The surface this nanobody covers is a mostly helical face of FliS, a flagellar secretion chaperone from Actinomycetota, where leucines and tryptophans lie among charged and polar side chains. Nothing here is measured at the bench: the structures and the effects on binding all come from a model.

The target's sequence is: MSYGLAKSRYTSDAAQTVSPARLLTMLYDRVVNDLATAEEAMARKDVATTGERIGRAQEILLELHSTLDTEVWPEGESLAQLYIWIVGELMQARLKQSPQRVADCRALLEPLRDAWHEAARGTAGAPLATGIDGAA

The starting binder's sequence is: QWQLVESGGGLVQAGGSLRLSCTASGFTFSSYIMAWYRQTAGNEREWVAFINRAGSTGYAKSVKGRFTISRDNAKNTVYLQMNSLKPEDTAVYYCATLRGAPFPGFADHWGQGTPVTVSS

Residues are numbered sequentially along each chain, with no antibody scheme. Each trial mutates the incumbent, meaning the best design so far, and is judged against it.

Trial 1. What follows from G to Y at position 100, in the binder's CDR3 loop?

Prediction: Binding is expected to be far weaker. The glycine only grazes target A107, L108 and P111, and with tyrosine the model finds no reliable placement for the binder. The loop may pass too close to the target to accommodate a ring.

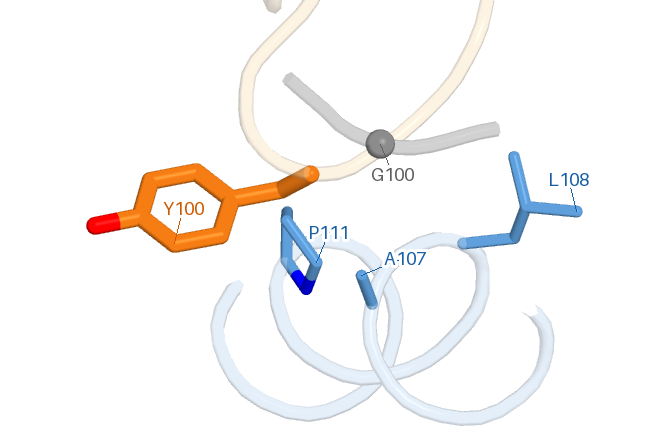
G to Y at position 100 is overlaid on the earlier pose, with the old residue gray, the new orange, and target A107, L108 and P111 blue. These views use one predicted model apiece and draw its polar contacts as dashes; a bond that most other predictions lack is treated as absent in the text.

Trial 2. How does the binder fare with R to S at position 99 and F to L at position 106, both in CDR3?

Prediction: It is far less likely to bind, by the model. Binder R99 only brushes target A107 and P111, whereas binder F106 rests on target P111 and L112. The variant has no dependable pose. Losing the ring's nonpolar surface is a plausible cause, but neither mutation is tested alone.

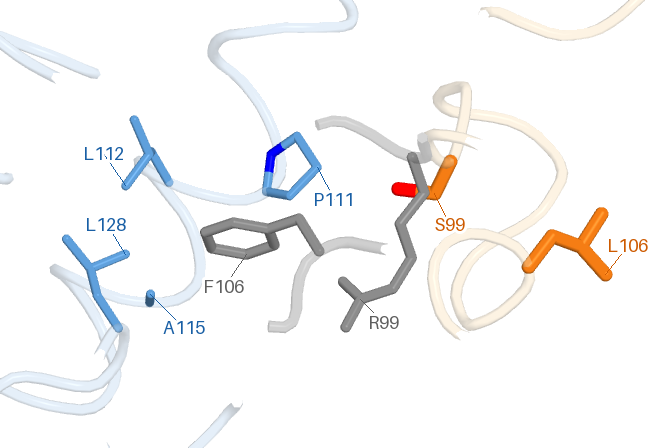
The overlay shows binder S99 and L106 with target P111, L112, A115 and L128.

Trial 3. What does G to M at position 100 do in CDR3?

Prediction: It makes predicted binding far weaker. The glycine's light touch on target A107, L108 and P111 gives way to an uncertain pose. Methionine is flexible and still fares as tyrosine does, which suggests that added bulk is the difficulty.

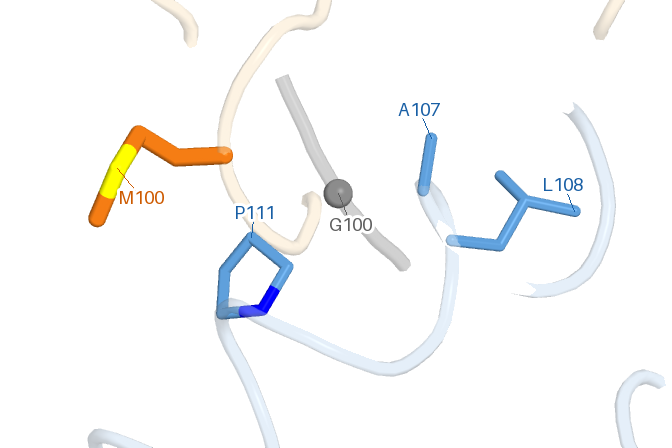
G to M at position 100 is overlaid beside target A107, L108 and P111.

Trial 4. What is the effect of N to K at position 52, in CDR2?

Prediction: The model finds binding far less likely. The asparagine lies against target D104 and hydrogen-bonds to it, while the lysine variant cannot be placed with confidence. Lysine could in principle pair with aspartate, but it may be too long for this spot.

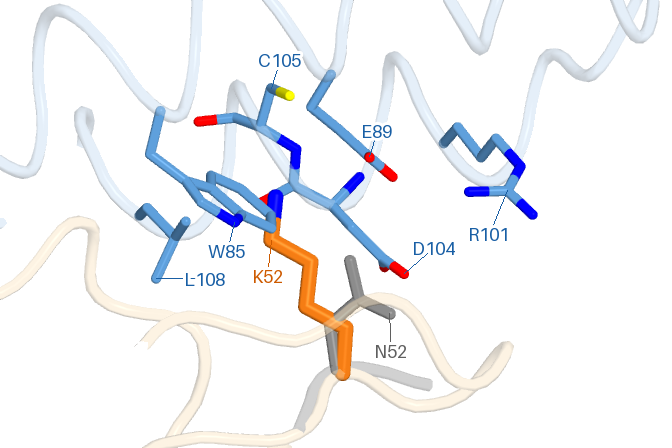
N to K at position 52 is overlaid among target W85, E89, R101 and D104.

Trial 5. What happens with N to A at position 52 in CDR2 and A to G at position 101 in CDR3?

Prediction: Binding is computed to be far stronger, and this variant becomes the incumbent. Binder A52 gives up the hydrogen bond to target D104 but still touches it, and binder G101 keeps the bond between its backbone and that of target L108. Elsewhere, binder A54, P102 and F103 gain contacts with target Q100, S78 and W73, respectively. Smaller residues may let the loops settle more closely, though neither mutation can be credited alone.

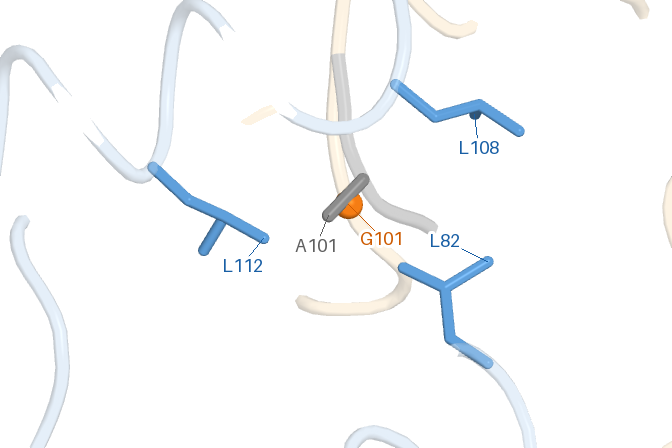
A to G at position 101 is shown with target L82, L108 and L112.

Trial 6. How does CDR3 respond to L to F at position 98 with F to Y at position 106?

Prediction: The variant is far less likely to bind, by the model. In the incumbent, binder L98 meets target L108, and binder F106 lies against target P111, L112, A115 and I132. No trustworthy pose emerges afterward. A larger residue at 98 could crowd this nonpolar patch, or the added hydroxyl at 106 could be costly to bury.

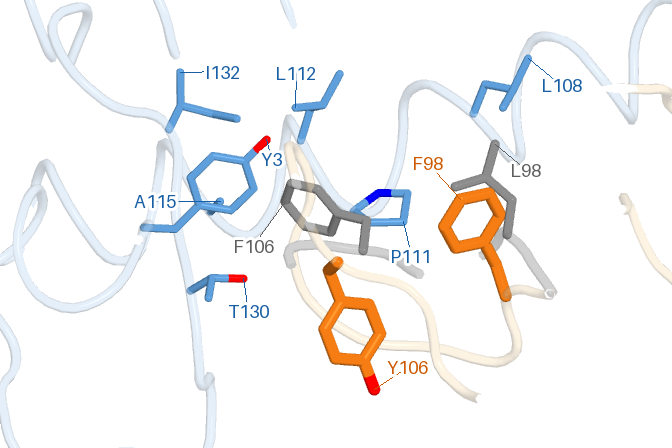
The overlay shows binder F98 and Y106 with target L108, P111, L112 and A115.

Trial 7. What comes of I to K at position 33, in CDR1?

Prediction: Modelled binding is far weaker. The isoleucine makes a hydrophobic contact with target L108, and with lysine the binder's placement is unresolved. A likely reason is that the charge must shed water beside a leucine that offers nothing in return.

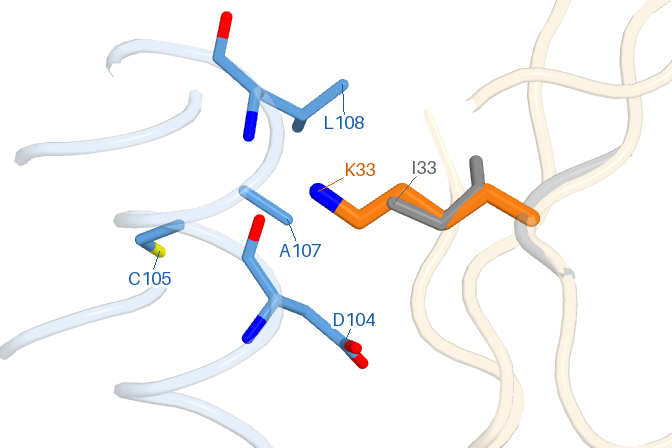
I to K at position 33 is overlaid near target D104, A107 and L108.

Trial 8. What if G to I at position 58 in CDR2 accompanies F to V at position 103 in CDR3?

Prediction: By the model, binding becomes far less likely. Binder G58 only skims target W85, while binder F103 nestles among target W73, L79, L112 and I132. The variant has no reliable pose. Valine is probably too short to replace the ring, although the isoleucine may also contribute.

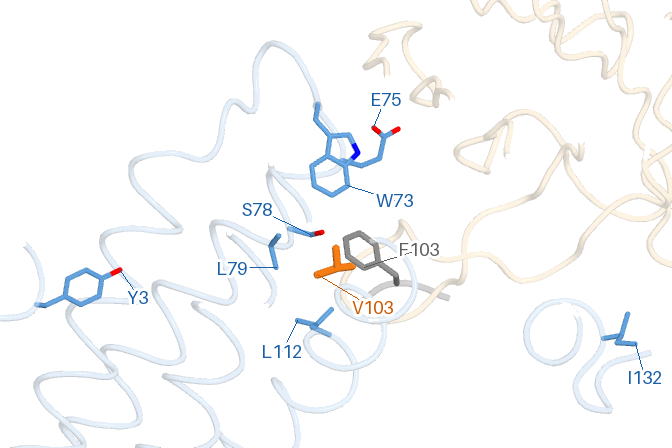
F to V at position 103 appears with target W73, L79, L112 and I132.

Trial 9. What does A to T at position 52 do in CDR2?

Prediction: It gives stronger predicted binding and is carried forward alongside binder G101. The alanine simply rests against target D104. Threonine keeps that contact, adds a hydrogen bond to it and also reaches target W85. Its hydroxyl and methyl groups seem to suit a small space bordered by an acid and an aromatic ring.

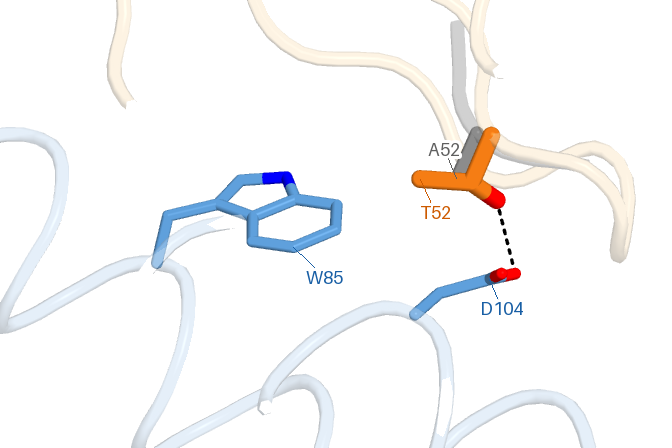
A to T at position 52 is shown with target W85 and D104.

Trial 10. How does R to Y at position 53, in CDR2, affect the binder?

Prediction: The model rates it far less likely to bind. The arginine lies along target D104, forming a salt bridge and a backbone hydrogen bond with it, and also bonds to the backbone of target A103. Tyrosine cannot supply the positive charge, which may explain why no convincing pose remains.

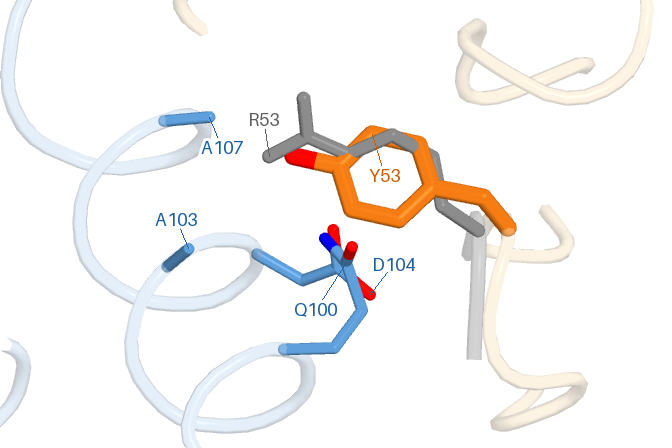
R to Y at position 53 is overlaid near target Q100, A103, D104 and A107.

Trial 11. What results from G to V at position 58, in CDR2?

Prediction: Binding is expected to be weaker. Glycine scarcely reaches target W85, whereas valine sits against it, so the contacts do not explain the loss. One possibility is that a branched residue strains a backbone shape that glycine adopts easily.

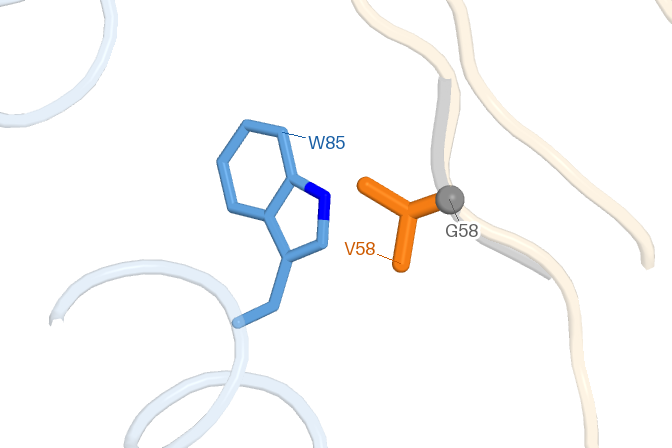
G to V at position 58 appears beside target W85.

Trial 12. What about P to G at position 102 together with G to R at position 105, in CDR3?

Prediction: This pair makes binding less likely, by the model. Binder P102 leans on target S78 and L82, and its replacement holds no lasting contact. Binder R105 touches target M1, where the glycine had no steady partner. That gain may not repay the loss of proline's packing and rigidity, but the two effects cannot be separated.

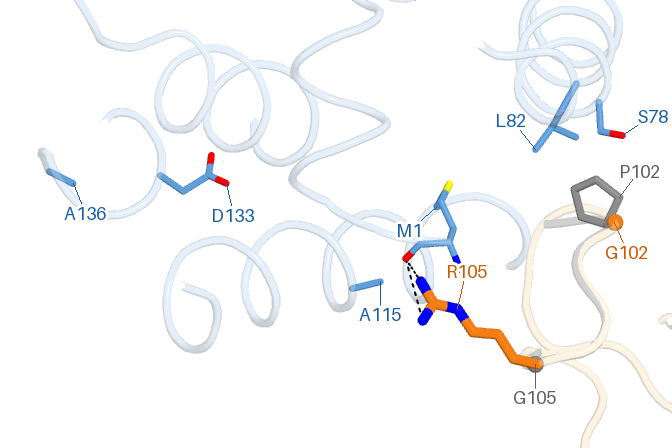
The new binder residues G102 and R105 appear with target M1, S78 and L82.

Trial 13. How does the incumbent take G to L at position 100, in CDR3?

Prediction: Its computed binding becomes far weaker. The pose shifts, and of the glycine's faint contacts with target A107, L108 and P111, leucine retains only the last. Binder G101 loses its backbone bond to target L108, while binder P102 and F106 come away from target S78 and P111, respectively. Binder I33 newly touches target D104. As with tyrosine and methionine, the inference is that a large side chain here pries the loop away.

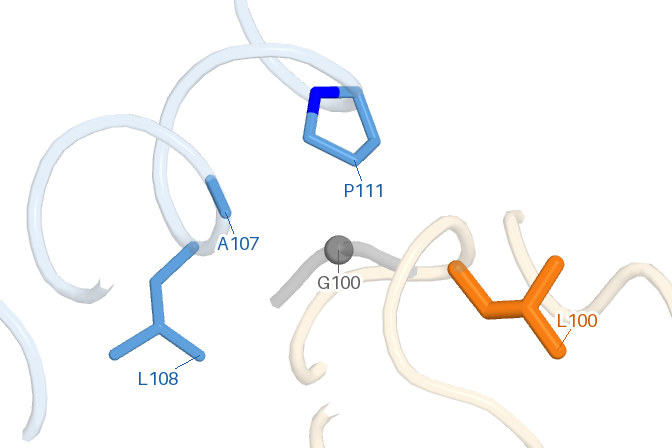
G to L at position 100 is shown with target A107, L108 and P111.

Trial 14. What follows from S to H at position 56 in CDR2 plus P to R at position 104 in CDR3?

Prediction: The design is far less likely to bind, by the model. Binder S56 sits against target W85 and hydrogen-bonds to target E89 and R101; binder P104 has no persistent partner. The variant's pose is uncertain. Histidine may disrupt the serine's bonds, or losing proline may loosen CDR3.

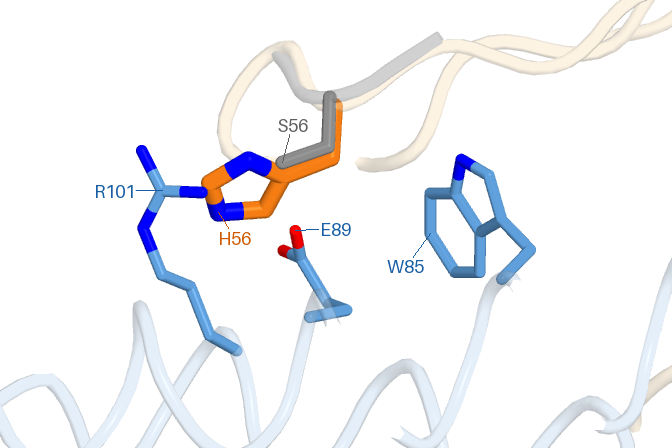
S to H at position 56 is overlaid among target W85, E89 and R101.

Trial 15. What is the effect of T to L at position 57, in CDR2?

Prediction: Modelled binding is about the same, and the incumbent keeps its threonine. Both residues hydrogen-bond to target W85 through their backbone, which is probably why swapping the side chain matters little.

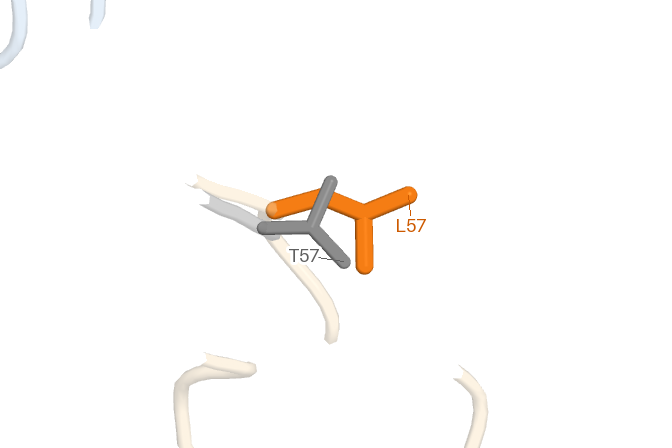
T to L at position 57 is shown, with no target residue near enough to draw.

Trial 16. What happens with S to R at position 56, in CDR2?

Prediction: The mutation weakens predicted binding. Arginine keeps the contact with target W85 and forms a salt bridge with target E89, but it also lies against the positively charged target R101. Repulsion there, with the loss of serine's hydrogen bonds to both charged residues, plausibly outweighs the new bridge.

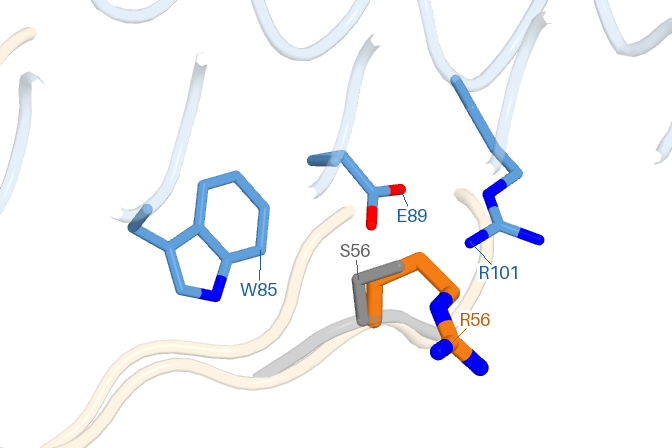
S to R at position 56 appears with target W85, E89 and R101.

Trial 17. How does the binder fare with R to P at position 53 in CDR2 and F to L at position 103 in CDR3?

Prediction: The model judges binding far less likely. No credible pose replaces the one in which binder R53 grips target D104 and binder F103 meets target W73, L79 and L112. Proline lacks both arginine's charge and a backbone hydrogen to donate, and leucine offers less surface than phenylalanine. Either could be responsible.

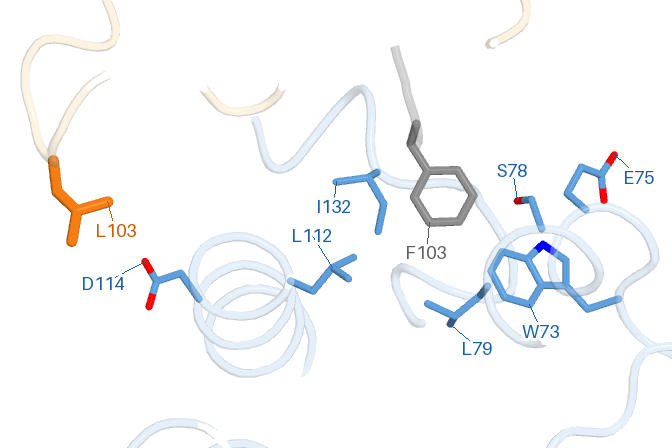
F to L at position 103 is overlaid among target W73, L79 and L112.

Trial 18. What comes of T to A at position 52 in CDR2 with F to G at position 103 in CDR3?

Prediction: Binding is expected to be far weaker. The mutations remove the hydroxyl that bonds to target D104 and the ring that lies among target W73, L79 and L112, and the binder is no longer reliably placed. Alanine at 52 alone trails threonine by a smaller margin in trial 9, so the missing ring probably adds substantially to the loss.

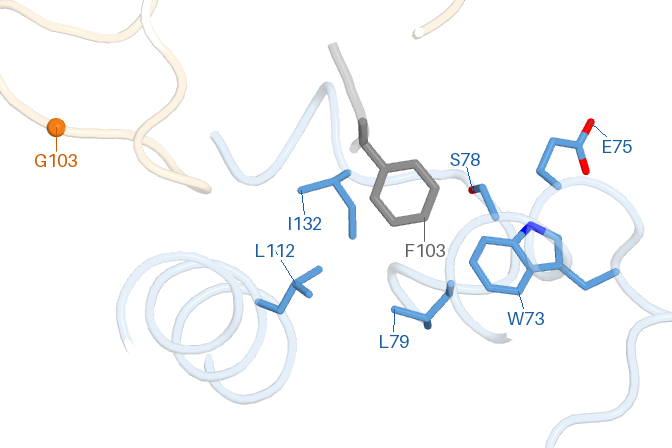
F to G at position 103 is overlaid near target W73, L79 and L112.

The best design is that of trial 9, which differs from the start by N to T at position 52 and A to G at position 101. Its predicted binding is far stronger than the starting design's, and its interface is modelled with confidence.

Its sequence is: QWQLVESGGGLVQAGGSLRLSCTASGFTFSSYIMAWYRQTAGNEREWVAFITRAGSTGYAKSVKGRFTISRDNAKNTVYLQMNSLKPEDTAVYYCATLRGGPFPGFADHWGQGTPVTVSS

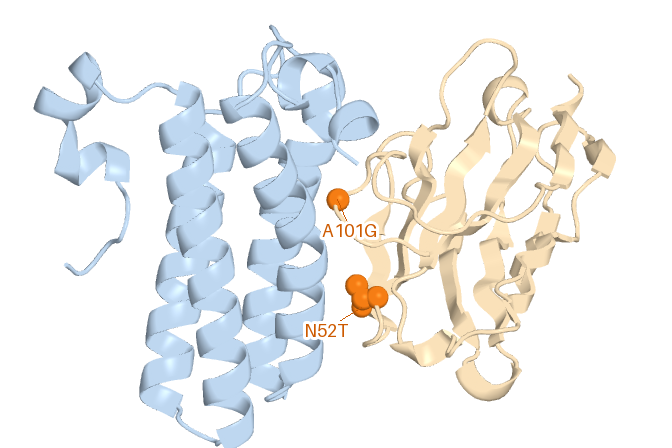
The whole complex shows the target in pale blue and the binder in pale orange, with the side chains that differ from the start as orange spheres.

The predictions favor a binder that meets this target's charged patch with CDR2. That means a compact hydrogen-bonding threonine at 52 and an arginine at 53, both engaging target D104, and a small, neutral serine at 56 linking target E89 and R101. Binder position 57 bonds through its backbone and tolerates leucine, while 58 does better as glycine than as valine.

On the nonpolar patch, they favor hydrophobic partners: binder I33 on target L108, and binder F50, never varied here, on target L82, W85 and L108. In CDR3, binder P102 covers target S78 and L82, binder F103 lies among target W73, L79 and L112, and binder F106 meets target P111 and L112, although these three are only mutated in pairs. Glycines at binder positions 100 and 101 appear to let that loop lie close. The changes to avoid, by the model, are bulk at 100, lysine at 33 or 52, arginine at 56, loss of the arginine at 53 and, probably, a smaller side chain at 103.